# Shaping a nanobody against glycine cleavage system H protein 1

The starting design is a nanobody modelled against glycine cleavage system H protein 1 from Pseudomonas aeruginosa. Every structure and outcome here is a computed prediction, untested by experiment.

Target sequence: MSKLRFTTDHEWLRQDDDGLLTVGITAYAQDALGDVVFVQLPELGEHAAGSEVAVLESVKAASNILMPLDGEVVAINDALPDAPELVNQDPLGEAWFFRFRPADAGAWEKLLDQAAYDRLLNANADA

Starting nanobody: DVQLQASGGGSVQAGGSLRLSCVASQNDIKDFAMGWYRQVPGSQRERVALIQGTYIKYAGSVEGRFTISRDNAKNSIYLQMNNLKPEDSAVYYCRAIDDGDYWGQGTQVTVSS

Co-folded model of the target and the binder:
């Protein structure tokens, strides 16, 4: 089974060995945003799915990162506020945003797999 | 625990072509995010090409000249590099991302003018 899942808001989630989920934005989302100049990361602690937990600003636009599932943010990537350009340089690796413990481990299965995310991207390109 | 082996580097004259290959030690790479990166000594590693599902993205400096492809049956990705320029000279690395972040050993590409 793939360890990567996605949201309709262009977030990727990686399932780590310790049951934590690492969150960032997809390469598609990074490309659409352009040059990122500001990142605000979530506060540690519990957040409800759909709440606005982070902010990205580019020269083109501002965007919110939504909490993908109910859970507890346990770590943030402190490098990002000091070096927002990491989001452009390595969105799938060094520019992870936060790690959280999902409240319900079964919610992972409801996230988009790669095929479903590919279909979402195709539908957006047609719009 | 994925091991990646890159090959296909070498020396070419400007305008020439090379094809890099990267073979994964495990089967089932179809859902990995994979890519090619390059590094010149003293510089940061630069993303050259990425494939994530059906999404493919190139660095602006190589777009139109380089093509990434994936062959799931051979557990491999490739980088076809055409119209090579001296500034393309670097060590090239393949990368895979799934449950972890895995890097291959580099393969040297040298383009002389």
């Amino acid at each position: 089974m793939s360890k990567l899942r996605f949201t309709t808001d262009h977030e990727w989630l990686r399932q780590d060995d310790d049951g934590l989920l690492t969150v960032g934005i997809t390469a598609y989302a990074q490309d659409a945003l352009g040059d990122v100049v500001f990142v605000q990361l979530p506060e540690l602690g519990e957040h409800a799915a759909g709440s606005e937990v982070a902010v990205l600003e580019s020269v083109k636009a501002a965007s919110n990162i939504l909490m993908p599932l109910d859970g507890e943010v346990v770590a943030i990537n402190d490098a990002l506020p000091d070096a927002p350009e990491l989001v452009n340089q390595d969105p799938l690796g060094e520019a992870w945003f936060f790690r959280f413990r999902p409240a319900d481990a079964g919610a992972w299965e409801k996230l988009l797999d790669q095929a479903a995310y590919d279909r979402l991207l195709n539908a957006n390109a047609d719009a | 625990d994925v091991q990646l082996q890159a090959s296909g580097g070498g020396s070419v004259q400007a305008g020439g072509s090379l094809r890099l290959s990267c073979v994964a030690s495990q089967n089932d790479i179809k859902d990995f995010a994979m890519g090619w990166y390059r590094q010149v000594p003293g510089s940061q590693r630069e993303r050259v090409a990425l494939i994530q599902g059906t999404y493919i993205k190139y660095a602006g400096s190589v777009e139109g000249r380089f093509t990434i492809s994936r062959d799931n049956a051979k557990n491999s990705i490739y980088l076809q590099m055409n119209n090579l320029k001296p500034e393309d000279s670097a060590v090239y690395y393949c990368r895979a991302i799934d449950d972890g972040d895995y890097w291959g050993q580099g393969t040297q590409v040298t383009v002389s003018s």

Residues are numbered sequentially along each chain, not by an antibody scheme.

In the binder's CDR2 loop, Leu50 and Gln52 rest against target Leu92, and Thr54 makes a backbone hydrogen bond to target Asp118. Binder Tyr55 lies on target Ala27 and Tyr28, and both it and binder Lys57 engage target Asp31. Framework Arg47 hydrogen-bonds to target Gln30.

In CDR3, Arg95 forms a salt bridge with target Asp90, Ile97 meets target Leu92, and Asp98 and Asp99 sit against target Lys3. The binder's own Asp31, in CDR1, touches target Ser2.

## 1. G53R

Binder Gly53 only grazes target Gln114 and Asp118. What happens with a long, positive arginine here?

Result: Predicted binding is much weaker, and no reliable pose emerges. Despite the nearby negative charge, the loop may need glycine's small size or backbone freedom.

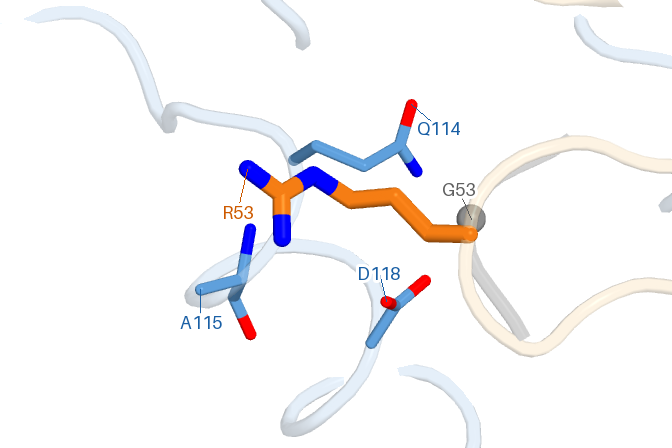
G53R laid onto the earlier pose near target Gln114 and Asp118, with the old side chain gray, the new one orange and target residues blue. These views use one predicted model apiece and draw its polar contacts as dashes; the text counts only contacts that most of the models share.

## 2. D98S/D101E

Binder Asp98 contacts target Lys3 and hydrogen-bonds to its backbone, while binder Asp101 brushes target Gly93. How do a small serine and a longer acid fare?

Result: The calculation disfavors the pair and cannot place the binder confidently. Losing the hold on Lys3 is a plausible cause, but the two replacements cannot be judged separately.

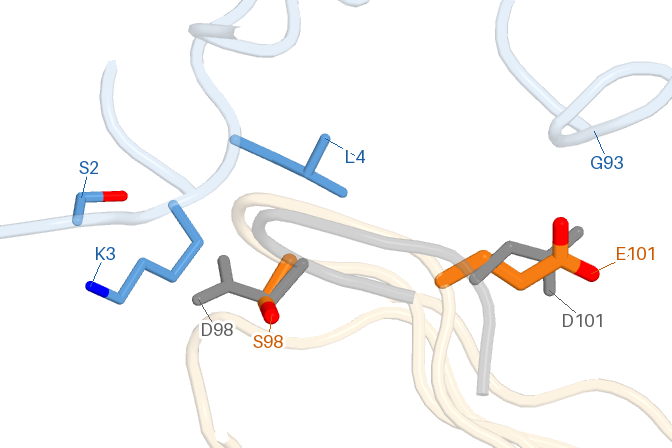
D98S/D101E with target Ser2, Lys3, Leu4 and Gly93.

## 3. Q52Y

Binder Gln52 lies against target Leu92. Does an aromatic ring suit that hydrophobic neighbor?

Result: The modelled interface deteriorates sharply, leaving the pose uncertain. The site probably accommodates a slim, flexible amide more easily than a rigid ring.

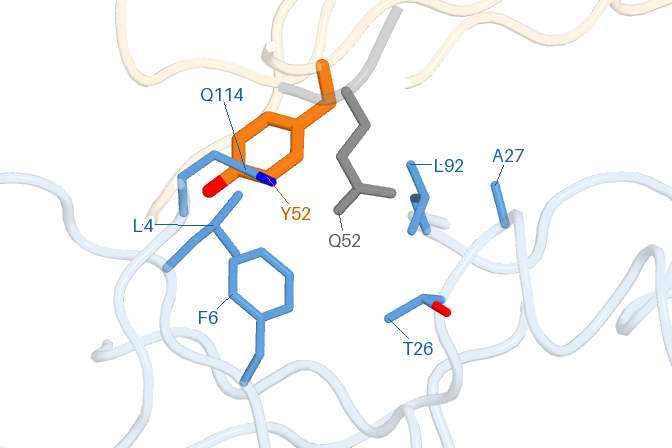
Q52Y superimposed on the earlier pose, among target Phe6, Ala27 and Leu92.

## 4. D101Y

Binder Asp101 has only a glancing contact with target Gly93. What does trading its charge for tyrosine's broad surface do?

Result: Predicted binding is weaker, without a dependable pose. The slight original contact does not explain the loss.

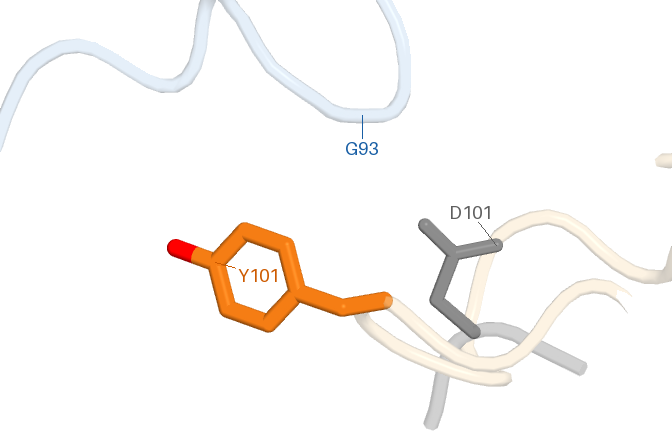
D101Y laid onto the earlier pose beside target Gly93.

## 5. D99H

Binder Asp99 touches target Lys3 but also sits near the like charge of target Asp17. How does a mostly neutral histidine shift that balance?

Result: This design is strongly disfavored by the calculation, and its placement is unresolved. Attraction to the lysine may matter more than repulsion from the aspartate.

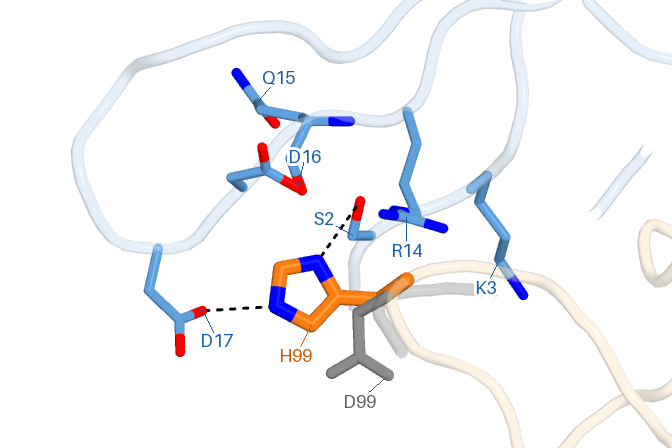
D99H with target Lys3, Arg14 and Asp17.

## 6. R95F

Binder Arg95 forms the salt bridge to target Asp90. Can phenylalanine serve in its place?

Result: Predicted binding is far weaker, and the binder finds no convincing position. A nonpolar ring cannot pair with a carboxylate, which likely accounts for the loss.

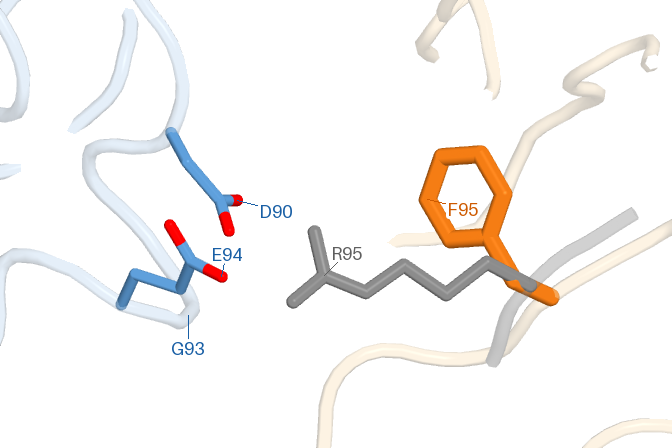
R95F near target Asp90, Gly93 and Glu94.

## 7. A33K

Binder Ala33, in CDR1, lightly touches target Leu4 and Leu92. What follows from extending it to lysine?

Result: The modelled interface deteriorates and the pose is unreliable, perhaps because a long, charged chain fits poorly beside two leucines. The starting nanobody remains the best design so far.

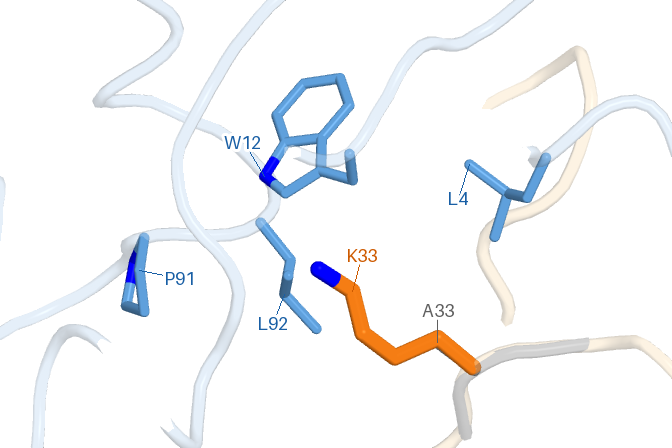
A33K overlaid on the earlier pose, with target Leu4, Trp12 and Leu92.

## 8. F32Y

Binder Phe32, also in CDR1, has no steady contact with the target. Does adding a hydroxyl to its ring matter?

Result: Predicted binding is much stronger, and F32Y is carried forward. Tyr32 makes no steady target contact either, so contacts do not explain the gain. It may help settle the binding loops into a suitable shape.

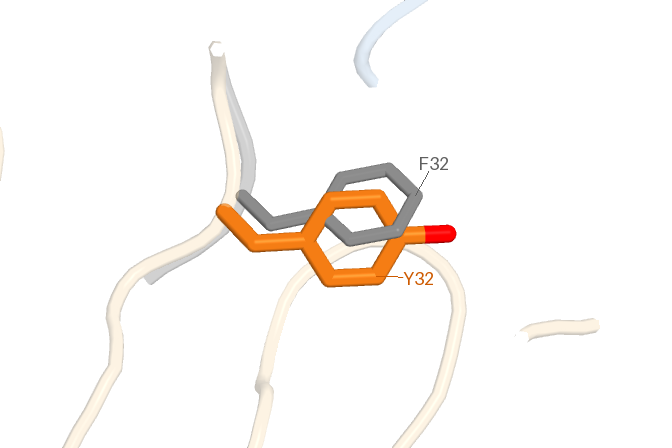
F32Y, with no target residue close enough to be drawn.

## 9. Y55T/K57Y

Binder Tyr55 covers target Ala27 and Tyr28 and hydrogen-bonds to target Asp31, with which binder Lys57 forms a salt bridge. What if position 55 shrinks to threonine and position 57 takes the ring?

Result: The modelled interface improves, and both replacements join F32Y in the best design so far. Tyr57 now lies on Ala27 and Tyr28 and hydrogen-bonds to the Tyr28 backbone, while Thr55 skims target Asp118 and Leu121.

Elsewhere, binder Gln52 gains contact with target Phe6, losing target Leu92 and a hydrogen bond to the Ala27 backbone. Binder Asp101 comes near the like charge of target Asp90. The new ring seems to take over the old one's packing, though neither replacement can be credited alone.

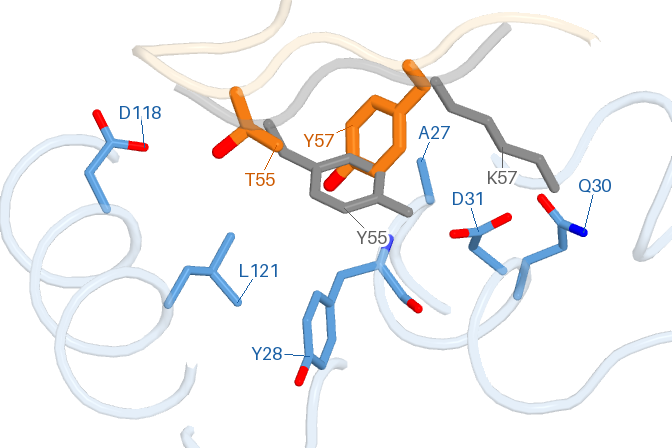
Y55T/K57Y with target Ala27, Tyr28, Asp31, Asp118 and Leu121.

## 10. Y57I

Binder Tyr57 contacts target Ala27 and Tyr28 and bonds to the latter's backbone. How does isoleucine, with neither ring nor hydroxyl, compare?

Result: The calculation favors it, so Y57I is kept. Ile57 sits against target Ala27 and Asp31. Binder Gln52 leaves target Phe6, recovers its hydrogen bond to the Ala27 backbone and nestles against Ala27 and target Leu92. Binder Asp101 is no longer close to target Asp90. A compact hydrophobic side chain may cover this helix while leaving Gln52 room to settle.

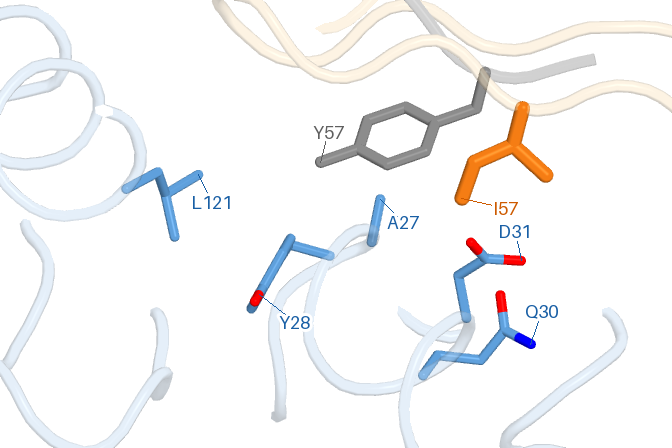
Y57I beside target Ala27, Tyr28 and Asp31.

## 11. Q52E/I97V

Binder Gln52 bonds to the backbone of target Ala27, and both it and binder Ile97 touch target Leu92. What comes of making the first acidic and the second shorter?

Result: Predicted binding is far weaker than for the best design so far, with no trustworthy pose. Glutamate cannot donate a hydrogen bond as glutamine does, and valine offers less packing surface. Either or both could be responsible.

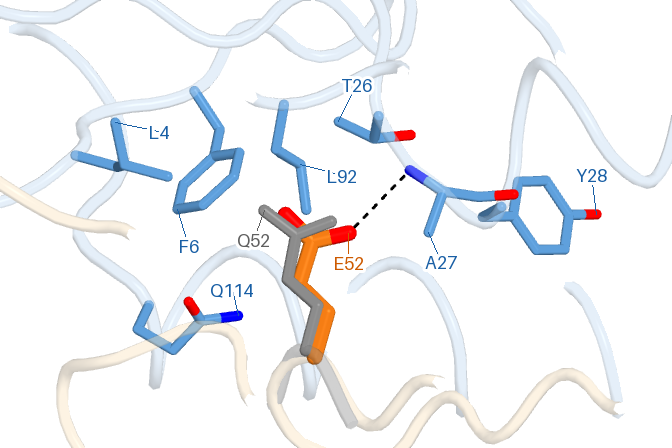
Q52E among target Phe6, Ala27 and Leu92.

## 12. I97Y

Binder Ile97 presses on target Leu92. How does the larger tyrosine do there?

Result: The modelled interface deteriorates, although Tyr97 still meets Leu92. Binder Arg47 trades its hydrogen bond with target Gln30 for one to the backbone of target Gln89. Binder Leu50 gains target Ala27, and binder Asp31 loses target Ser2. These scattered changes suggest that the ring nudges the whole binder.

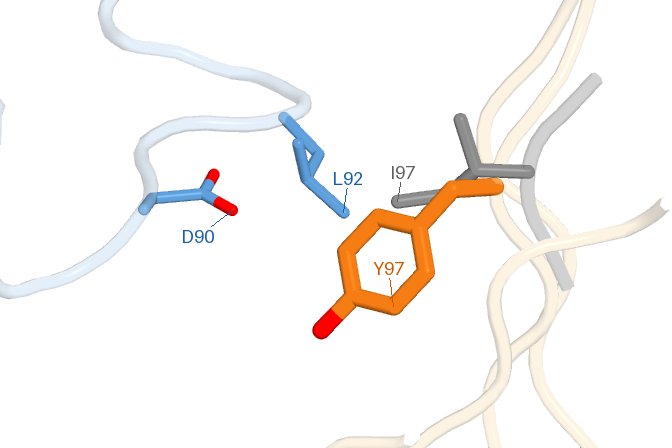
I97Y with target Asp90 and Leu92.

## 13. D31P

Binder Asp31 rests on target Ser2. What does a rigid proline do at this point in CDR1?

Result: Predicted binding is weaker. Pro31 scarcely reaches Ser2, so the cost may come from reduced contact or a constrained loop.

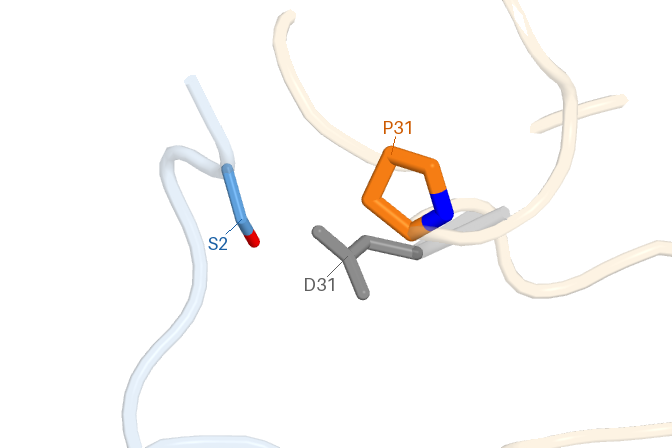
D31P beside target Ser2.

## 14. G53F

Binder Gly53 sits just within reach of target Gln114 and Asp118. Does an uncharged ring suit this helix face?

Result: The calculation strongly disfavors it and yields no clear pose. Arginine and phenylalanine differ chemically yet fare alike, which points to limited room or a backbone shape that needs glycine.

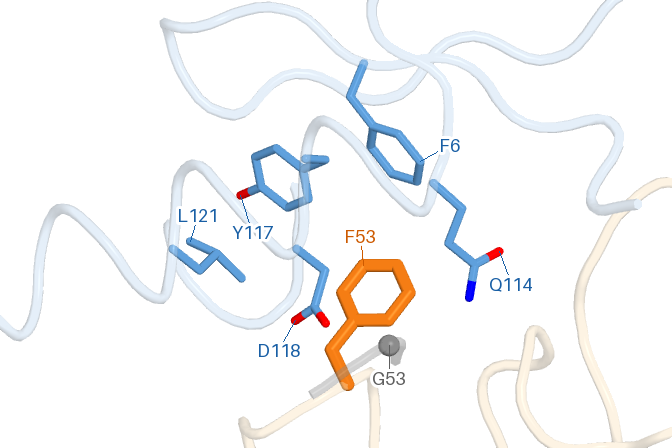
G53F with target Gln114, Tyr117, Asp118 and Leu121.

## 15. D99W

In the best design so far, binder Asp99 leans on target Lys3. What does tryptophan's large surface bring?

Result: Predicted binding is much weaker. Trp99 lies against target Arg14 and Asp17 instead of Lys3. Binder Tyr32 picks up target Met1, while binder Asp31 loses target Ser2. As with histidine, removing the small acid beside Lys3 probably costs more than a ring returns.

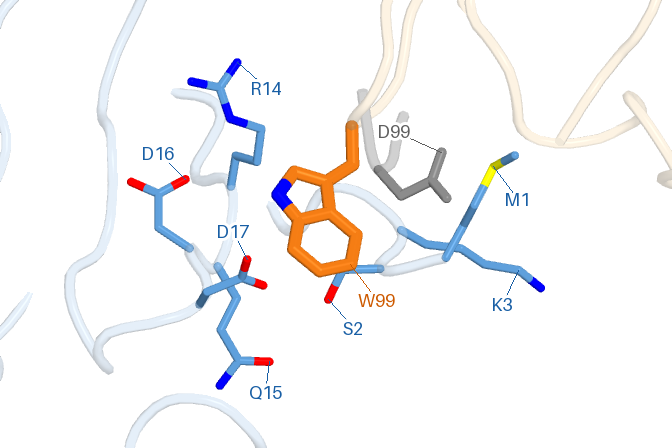
D99W near target Met1, Ser2, Lys3, Arg14 and Asp17.

## 16. R95Q

Binder Arg95 still pairs with target Asp90. Can glutamine, polar but neutral, fill the role?

Result: The modelled interface deteriorates greatly, and the pose is in doubt. Hydrogen-bonding ability alone appears not to replace arginine's charge and reach.

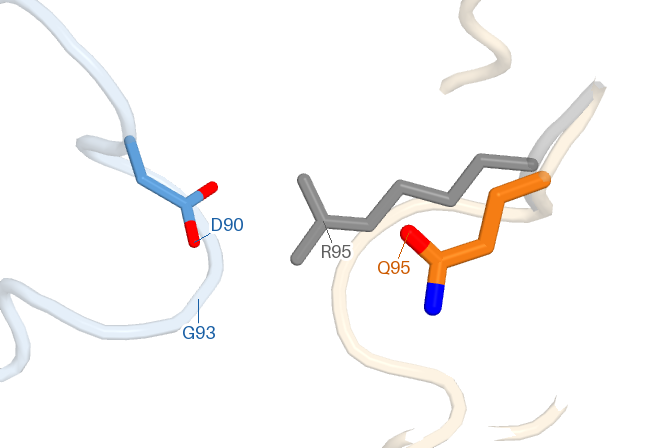
R95Q laid onto the earlier pose, with target Asp90 and Gly93.

## 17. D31S/Q52P

Binder Asp31 touches target Ser2, while binder Gln52 contacts target Ala27 and Leu92 and bonds to the Ala27 backbone. How do serine and proline fare in their places?

Result: The pair is heavily disfavored by the calculation, with no settled pose. Proline removes the amide and may distort CDR2, but its effect cannot be separated from the serine's.

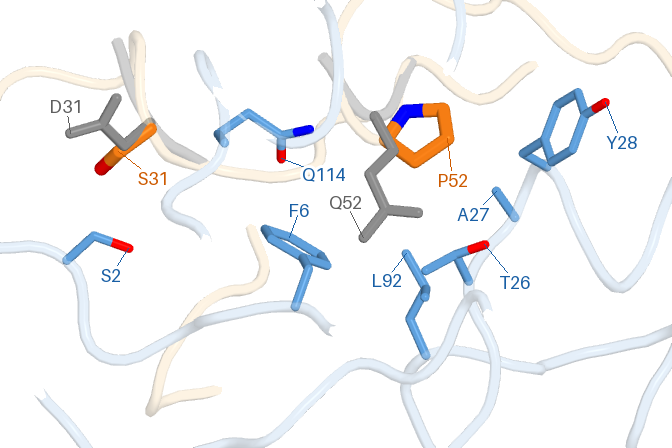
D31S/Q52P overlaid on the earlier pose, with target Ser2, Ala27 and Leu92.

## 18. R95V

What if binder Arg95, the salt-bridge partner of target Asp90, becomes a small, branched valine?

Result: Predicted binding is far weaker, and the binder cannot be placed reliably. Aromatic, polar and small aliphatic replacements all lose heavily here, and the missing salt bridge is the likeliest common cause.

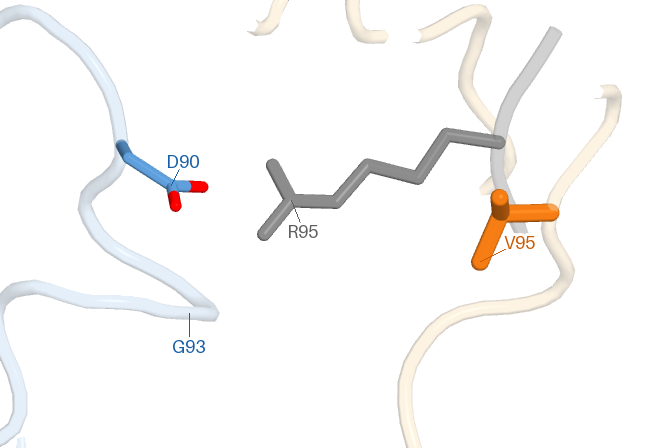
R95V near target Asp90 and Gly93.

## The best design and what the target wants

The best design overall is design 10, carrying F32Y/Y55T/K57I. Its predicted binding is much stronger than that of the starting nanobody, and its interface is modelled with confidence.

Final sequence: DVQLQASGGGSVQAGGSLRLSCVASQNDIKDYAMGWYRQVPGSQRERVALIQGTTIIYAGSVEGRFTISRDNAKNSIYLQMNNLKPEDSAVYYCRAIDDGDYWGQGTQVTVSS

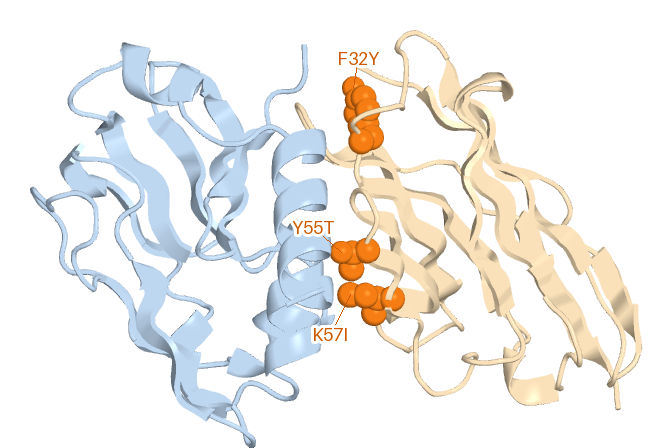
The whole final complex, with the target pale blue, the binder pale orange and side chains that differ from the start as orange spheres.

The predictions favor a binder that surrounds target Leu92 with moderately sized side chains, here Leu50, Gln52 and Ile97, with the neutral amide of Gln52 also bonding to the backbone of target Ala27. They favor compact residues along that helix: binder Thr55 ends up against target Ala27 and Tyr28, and binder Ile57 against target Ala27 and Asp31, where a salt bridge appears dispensable. Tyrosine is preferred to phenylalanine at binder position 32, for reasons the contacts do not reveal.

Polar contacts complete the modelled interface. The calculation favors a positive arginine at binder position 95 facing target Asp90, and small acids at binder positions 31, 98 and 99 along target Ser2 and Lys3, though position 98 is never changed alone. Binder Arg47 bonds to target Gln30 and Asn88, and binder Thr54 to target Asp118, but neither is varied.

On the binder, the predictions argue against removing the charge at 95, adding bulk at 53, placing rings at 52, 97, 99 or 101, and introducing lysine at 33 or proline at 31.